The target is the PABC domain of human polyadenylate-binding protein 3.

Target sequence: QETLTASRLASAPPQKQKQMLGERLFPLIQAMHPTLAGKITGMLLEIDNSELLYMLESPESLRSKVDEAVAVLQAHQA

Starting antibody Fv, numbered sequentially along each chain: VH: QVQLVQSGAEVKKPGASVKVSCKASGYTFTDKVMHWVRQAPGQGLEWMGYIDLDTGETKYNEKFKGKATMTSDTSASTAYMELSSLRSDDTAVYYCARAYTPFSDGFAYWGQGTTVTVSS VL: DIVMTQSPSTLSASVGDRVTITCKASQSVLFFLAWYQQKPGKAPKLLISDASKLQSGVPSRFSGSGSGTEFTLTISSLQPDDFATYFCQQNLVYPWTFGQGTKLEIK

The predicted pose of the binder on its target:
């Protein structure tokens, strides 16, 4: 999978930028939480693009934000 | 051009079964889940459940467990829903629907609907 | 099950009016709320996802807002093409559920 760079991301329309980030985040998040991955990814996409790019290259940063999202989702569990 | 194309309308008697198909075409899907939604005449929309086209995993709205059975043929990009032991209150339009991605939330793609009419 | 209640059930309005439709969830759905438009004999069309994200190809006169339990769909200047039935849907907690619909009619 090719690395998503800031310049490649910026060259896309703003609407597609979040989609590009989500497509790369989702499989990483799915490996951590198979059933919640879609919701976690959606929540994380509210984060600024520059921070999301950093998280794609930092497993520790990503895991920290994923844990926060999971806590929020679990508070709403049915 | 992304399309979900459903099988044609069906008229059935009470006690029969029906199998509705939904074929996806026109793009590579990033979300592998197909949902089914029911709309009885003059009424609102009801989510029936989903099937994951890659794994075959299903989740049913409890209301439709035992009534609906969802299957798929991944090589044909086709989902199926069978309704058993049909009753007059199963008369409805049945839609297949998909999100564009698993994280982008809401049904961006809908089939044209399949009308199932159950009458004696 | 999360009950989604729309108000009003029927709304009469004229071309050019600003209209607002509300959707109330029986418990928080965060921002996991979609809006659909449906015309007779046709499948629903997605207008808004994630409470406020306008879908590609949907006119900018449509907007969505809200979070938690209360959401609104607003049409800023009603056009003839906008007379239809509108549904909200939560997609956070299974079973996913729709509001009962709001029929928008010509006054």

All structures and outcomes here are computed predictions, and none has been measured experimentally.

## Candidate 1

Problem: The edits are heavy F103S, light S28N and light L92D. Heavy Phe103 rests against target Gly22, Glu23, Phe26, Gly38, Thr41 and Leu45. Light Ser28 hydrogen-bonds to target His76, and light Leu92 touches target Lys39. How does this variant stack up against the start?

Solution: Far behind in predicted binding, with no reliable pose. Serine probably cannot fill the ring's place between the target's helices, though the other edits may contribute. The start remains the working design.

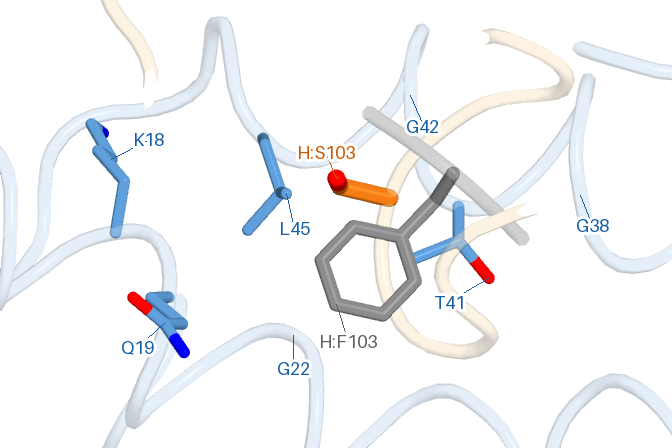
Heavy F103S is shown near target Gly22, Gly38 and Leu45, with the old side chain gray, the new orange and target residues blue. Here and below, any dashes link polar atoms that lie close in one sampled model; the text goes by what most predictions agree on, which may be fewer bonds.

## Candidate 2

Problem: Light Phe31 lies against target Met43 and Glu46, light Ser52 has no stable contact, and light Val93 grazes target His76 and Ala78. Would light F31K, S52T and V93D be a step backward?

Solution: No, the prediction is more like standing still, so they are dropped. Light Lys31 and Thr52 find no steady partner, and light Asp93 brushes target Gln77. Heavy Phe29 gains target Phe26 while light Leu92 loses target Lys39, perhaps an even trade.

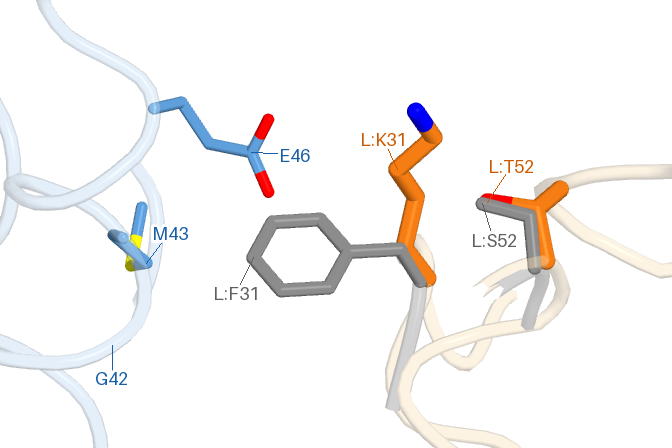
Light F31K and S52T appear with target Gly42, Met43 and Glu46.

## Candidate 3

Problem: Heavy Tyr100 touches and hydrogen-bonds to target Gln19, while heavy Phe103 sits between the target's helices. Do heavy Y100L and F103N improve, impair or maintain binding?

Solution: They are predicted to impair it severely and are discarded. No dependable pose emerges. Leucine cannot make tyrosine's hydrogen bond, and asparagine offers little packing surface, so either could be responsible.

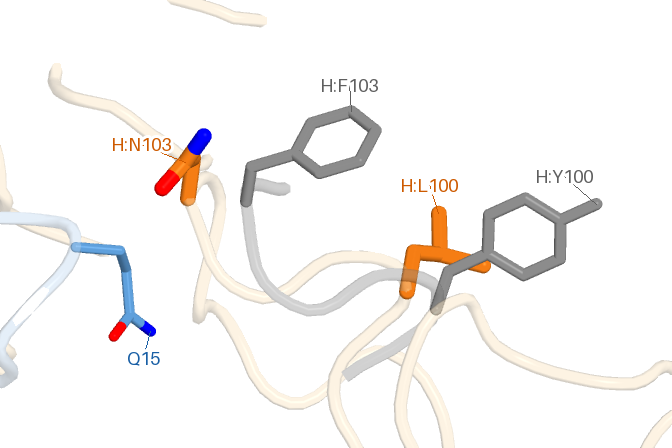
Heavy F103N and Y100L appear with target Gln15, the old binder overlaid on the new pose.

## Candidate 4

Problem: Heavy Phe103 meets target Gly22, Gly38 and their neighbours, light Phe31 covers target Met43 and Glu46, and light Ser56 skims target Gln15. What happens with heavy F103Y, light F31Y and light S56N?

Solution: Predicted binding deteriorates sharply, and the working design stands. The pose is uncertain, so contacts cannot explain why. Tyrosine's hydroxyl may be hard to bury at heavy 103, but that edit is not isolated.

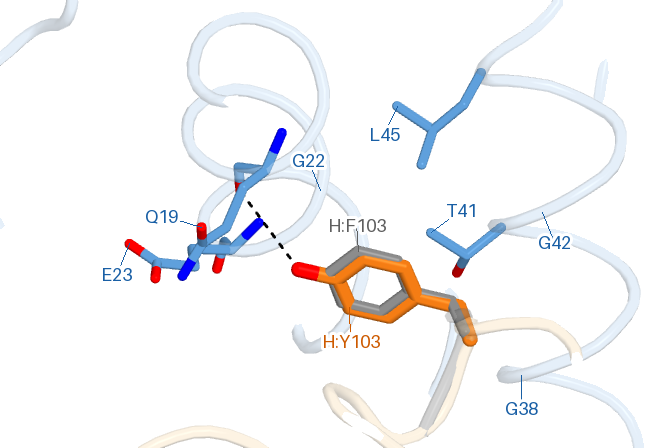
Heavy F103Y is drawn among target Gly22, Gly38, Thr41 and Leu45.

## Candidate 5

Problem: Heavy Asp31 has no steady contact, heavy Phe103 occupies its helical patch, and light Asn91 makes a backbone hydrogen bond with target Lys39. Can heavy D31S, heavy F103W and light N91D be regarded as beneficial?

Solution: No, they are predicted to be inconsequential and are not kept. Heavy Trp103 covers the same patch, suggesting room for a larger ring, and light Asp91 retains the backbone bond. Light Gln27 bonds to the backbone of target His76, while light Phe31 loses its packing.

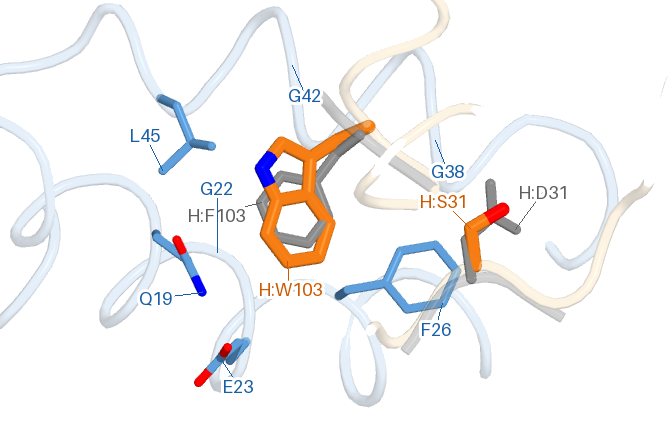
Heavy F103W and D31S appear with target Glu23, Phe26 and Leu45.

## Candidate 6

Problem: Heavy Pro102 leans on target Phe26, and light Leu92 on target Lys39. How does a variant with heavy P102D and light L92Q compare with the working design?

Solution: It is predicted to fall far behind and is rejected. Its placement is unreliable. Aspartate may suit the aromatic neighbour poorly or loosen the loop, and glutamine may weaken nonpolar packing.

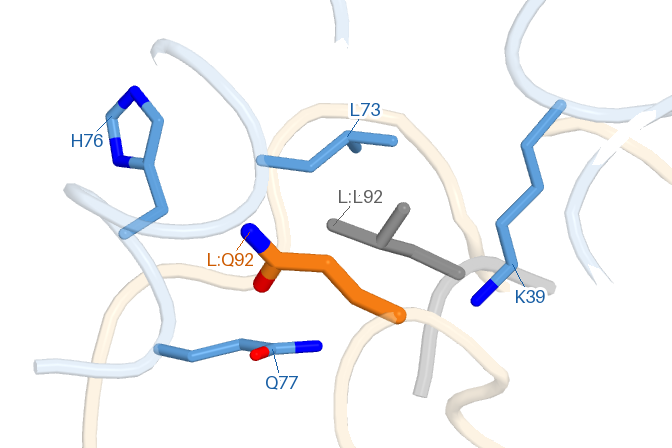
Light L92Q is shown with target Lys39, Leu73, His76 and Gln77.

## Candidate 7

Problem: Heavy Phe29 has no stable contact, heavy Tyr100 bonds to target Gln19, and light Phe31 touches target Met43 and Glu46. Would heavy F29L, heavy Y100Q and light F31K set this binder back?

Solution: No, they are a predicted step forward and form the new working design. Light Lys31 packs and forms a salt bridge with target Glu46, and hydrogen-bonds to the backbone of target Gly42. Heavy Leu29 makes no steady contact. Heavy Gln100 only grazes target Gln19, which heavy Thr101 and Phe103 now touch. Charge pairing plausibly helps, but the same lysine found no partner in candidate 2, so context seems important.

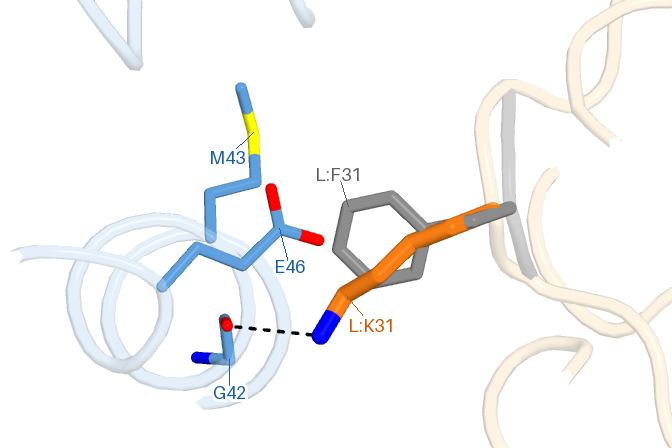
Light F31K is drawn beside target Gly42, Met43 and Glu46.

## Candidate 8

Problem: Heavy Gln100 brushes target Gln19, and heavy Gly106 has no lasting contact. Estimate whether heavy Q100K and G106A improve, impair or maintain binding.

Solution: A large impairment is predicted, so neither stays. Neither new residue engages the target, heavy Thr101 and Phe103 lose target Gln19, and light Ser28 loses its bond to target His76. The added charge or methyl group may shift heavy CDR3.

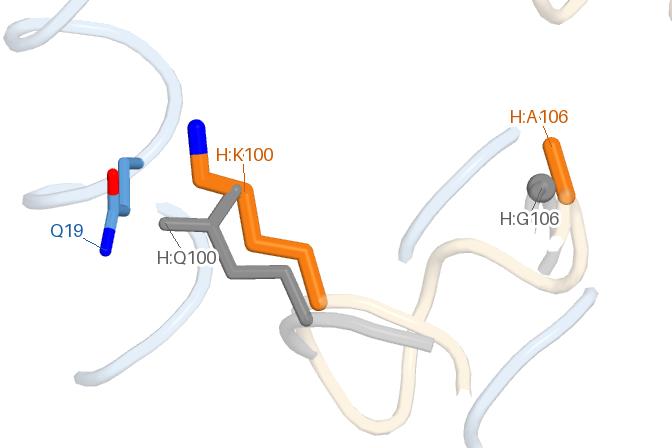
Heavy Q100K and G106A appear with target Gln19.

## Candidate 9

Problem: Light Leu30 nestles against target Val72 and His76, and light Lys31 engages target Gly42 and Glu46. What happens when the binder carries light L30Y and K31R?

Solution: Modelled binding deteriorates greatly, and both are dropped. There is no trustworthy pose to inspect. Arginine preserves the charge, so extra bulk at either position is a plausible cause.

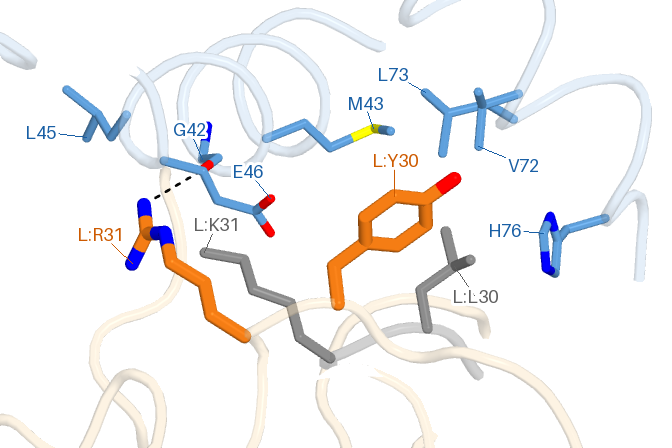
Light K31R and L30Y appear with target Glu46, Val72 and His76.

## Candidate 10

Problem: Heavy Phe103's patch now includes target Gln19, light Ser52 lacks a steady partner, and light Val93 skims target His76. Are heavy F103W, light S52T and light V93D beneficial?

Solution: No, the prediction is that they are probably detrimental, and they are set aside. Heavy Trp103 keeps the patch except target Gln19, which heavy Thr101 also loses. Light Asp93 bonds to target Gln77, and light Ser28 adds contact with target His76. Light Asn91 and Leu92 lose hydrogen bonds to target Lys39 and Gln77, respectively, and the losses may outweigh the gains.

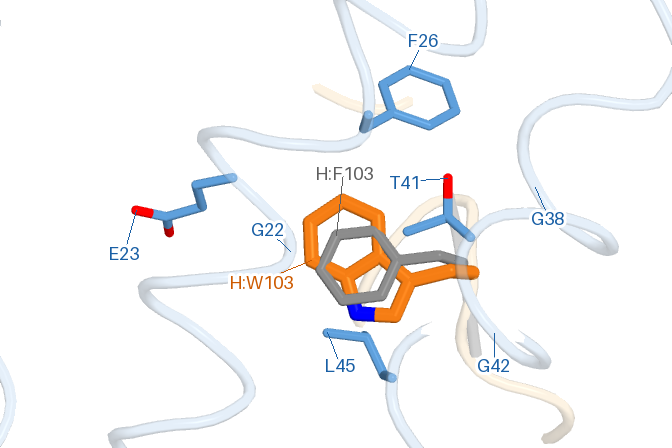
Heavy F103W is shown among target Gly22, Phe26, Gly38 and Leu45.

## Candidate 11

Problem: Heavy Ser104 and light Gln55 make no stable contact, while light Val93 grazes target His76. Where do heavy S104N, light Q55A and light V93D place the binder against the working design?

Solution: Ahead in predicted binding, so all are carried forward. Only light Asp93 engages directly, hydrogen-bonding to target Gln77, while light Asn91 and Leu92 again lose hydrogen bonds. Aspartate may suit this polar edge, but it brought no overall gain in candidates 2 and 10 and cannot take sole credit.

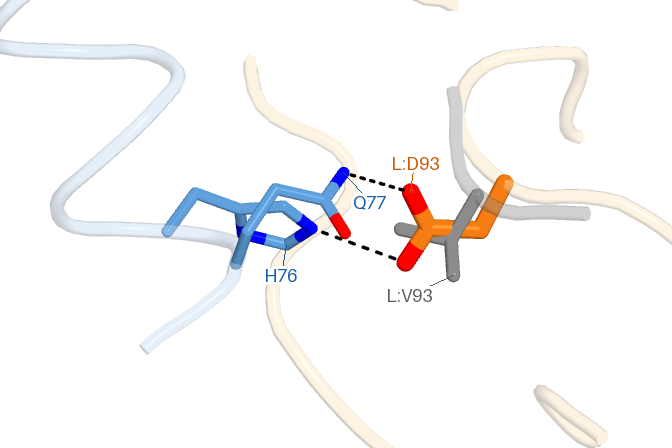
Light V93D is drawn with target His76 and Gln77.

## Candidate 12

Problem: Neither heavy Asp31 nor light Ser52 touches the target consistently. Would heavy D31S and light S52T be a step backward?

Solution: No, predicted binding stands still, and the working design is unchanged. Neither new residue makes steady contact. Heavy Thr30 gains packing and a hydrogen bond with target Glu23, perhaps offset by light Asp93 losing its bond to target Gln77.

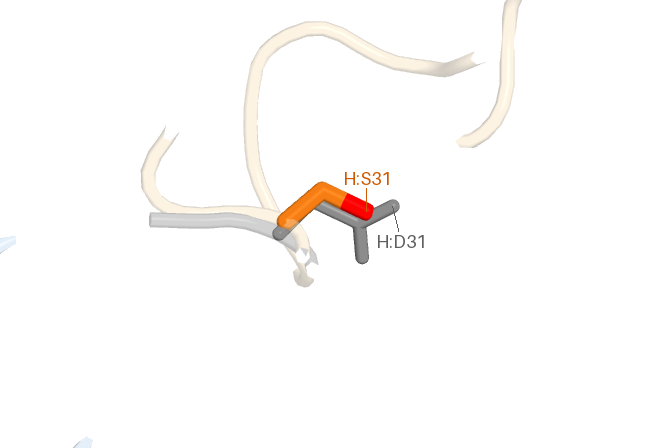
Heavy D31S is shown with no target residue close enough to draw.

## Candidate 13

Problem: Heavy Asp52 and Phe107 both lack stable target contacts. Should heavy D52N and F107L improve, impair or maintain binding?

Solution: They are expected to maintain it and are not adopted. Neither replacement engages the target, which may explain the indifference, although light Asn91 regains a hydrogen bond to target Lys39.

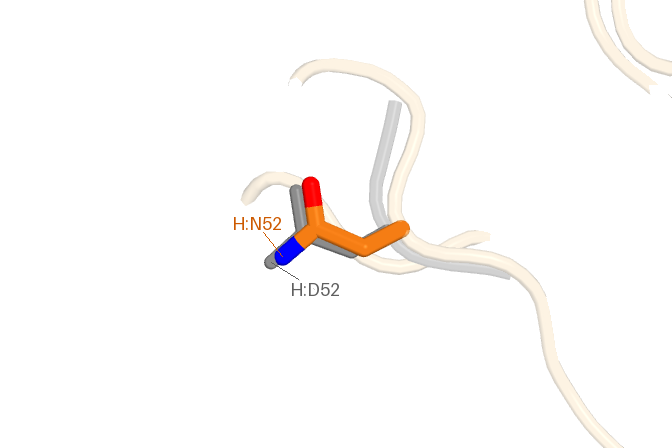
Heavy D52N appears without any target residue in range.

## Candidate 14

Problem: Heavy Asp31 and Asp52 have no steady partners on the target. What happens with heavy D31S and D52N together?

Solution: Predicted binding improves, making this the working design. Neither new residue makes steady contact. Heavy Thr30 engages target Glu23 and light Asp93 loses its bond to target Gln77, as in candidate 12, so contacts alone do not explain the gain. Removing both negative charges might ease repulsion from target Glu23.

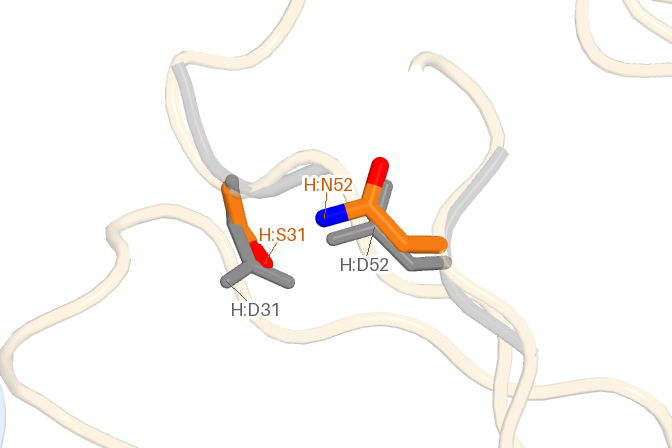
Heavy D31S and D52N are shown with no target residue nearby.

## Candidate 15

Problem: Heavy Gln100 lightly touches target Gln19, and light Ala55 has no lasting contact. Can heavy Q100G and light A55Q be counted as helpful?

Solution: No, they are predicted to be detrimental and are dropped. Neither new residue holds the target. Light Asp93 recovers its bond to target Gln77, but heavy Phe103 loses target Phe26. Glycine may make heavy CDR3 too flexible.

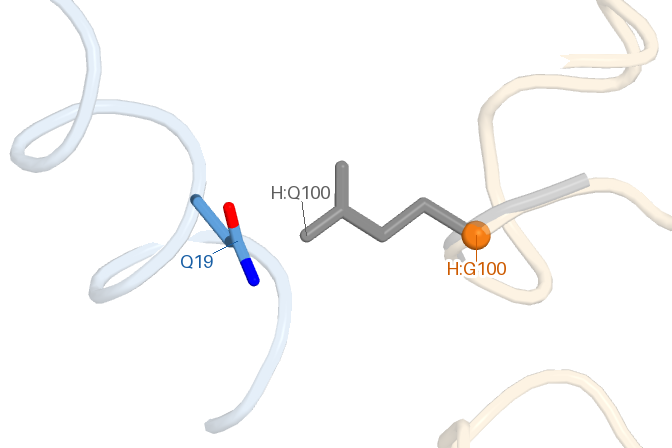
Heavy Q100G is drawn with target Gln19.

## Candidate 16

Problem: Heavy Phe103 spans its patch from target Gln19 to Leu45, while heavy Phe107 and light Ala55 lack steady contacts. How does a variant with heavy F103W, heavy F107L and light A55Q stack up?

Solution: Roughly level in predicted binding, so the working design stays. Of the new residues only heavy Trp103 engages, keeping the whole patch. Light Leu92 and Asp93 gain target Gln77. Possibly offsetting this, light Asp50 nears the like-charged target Glu46, heavy Thr30 loses its bond to target Glu23, and heavy Thr101 loses target Gln19.

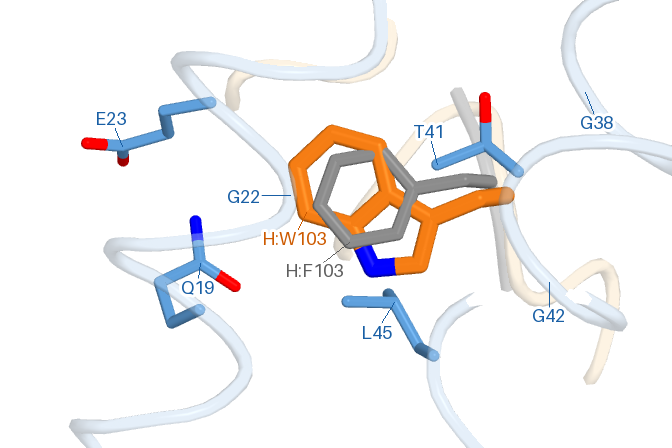
Heavy F103W appears among target Gln19, Gly22, Gly38 and Leu45.

## Candidate 17

Problem: Heavy Phe103 holds the same patch, while heavy Asn52 and light Ser52 have no stable contacts. Would heavy N52D, heavy F103W and light S52N lose ground?

Solution: No, computed binding stays about level, and they are not retained. Heavy Trp103 preserves the patch, and neither position 52 engages. Heavy Thr30 and Thr101 lose target Glu23 and Gln19, respectively, perhaps balanced by light Asp93 bonding to target Gln77.

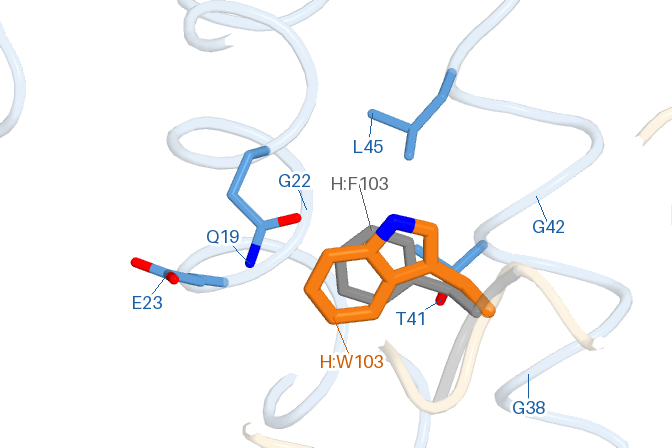
Heavy F103W is shown with target Gln19, Glu23, Thr41 and Leu45.

## What the predictions favor

Candidate 14 is the best overall, with far better predicted binding than the start and a confidently modelled interface. It carries heavy F29L, D31S, D52N, Y100Q and S104N, and light F31K, Q55A and V93D.

Final sequence: VH: QVQLVQSGAEVKKPGASVKVSCKASGYTLTSKVMHWVRQAPGQGLEWMGYINLDTGETKYNEKFKGKATMTSDTSASTAYMELSSLRSDDTAVYYCARAQTPFNDGFAYWGQGTTVTVSS VL: DIVMTQSPSTLSASVGDRVTITCKASQSVLKFLAWYQQKPGKAPKLLISDASKLASGVPSRFSGSGSGTEFTLTISSLQPDDFATYFCQQNLDYPWTFGQGTKLEIK

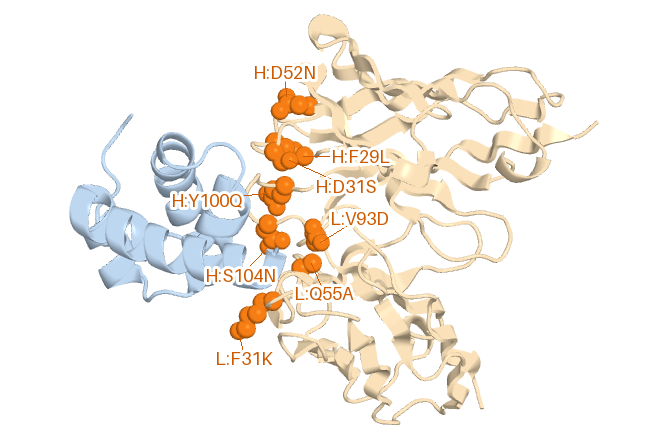
The final complex shows the target in pale blue, the binder in pale orange and side chains changed from the start as orange spheres.

The predictions favor phenylalanine at heavy 103, lying against the helical surface around target Gly22 and Gly38. Tryptophan is usually tolerated but shows no advantage. Nearby, heavy Pro102 meets target Phe26, heavy Thr101 and Thr30 engage target Gln19 and Glu23, and acidic heavy Asp105 pairs with target Lys39.

On the light chain, nonpolar Leu30 covers target Val72 and His76, and aromatic Phe32 covers target Lys39 and Met43. Light Ser28 and Asn91 add hydrogen bonds. Light Lys31 can pair with target Glu46, though that is not among the final model's main contacts.

The predictions lean toward glutamine at heavy 100 and, tentatively, neutral residues at heavy 31 and 52. Because edits came in groups, individual blame is uncertain, but the results argue against serine, asparagine or tyrosine at heavy 103, aspartate at heavy 102, lysine or glycine at heavy 100, and the bulky pairing of light Tyr30 with Arg31.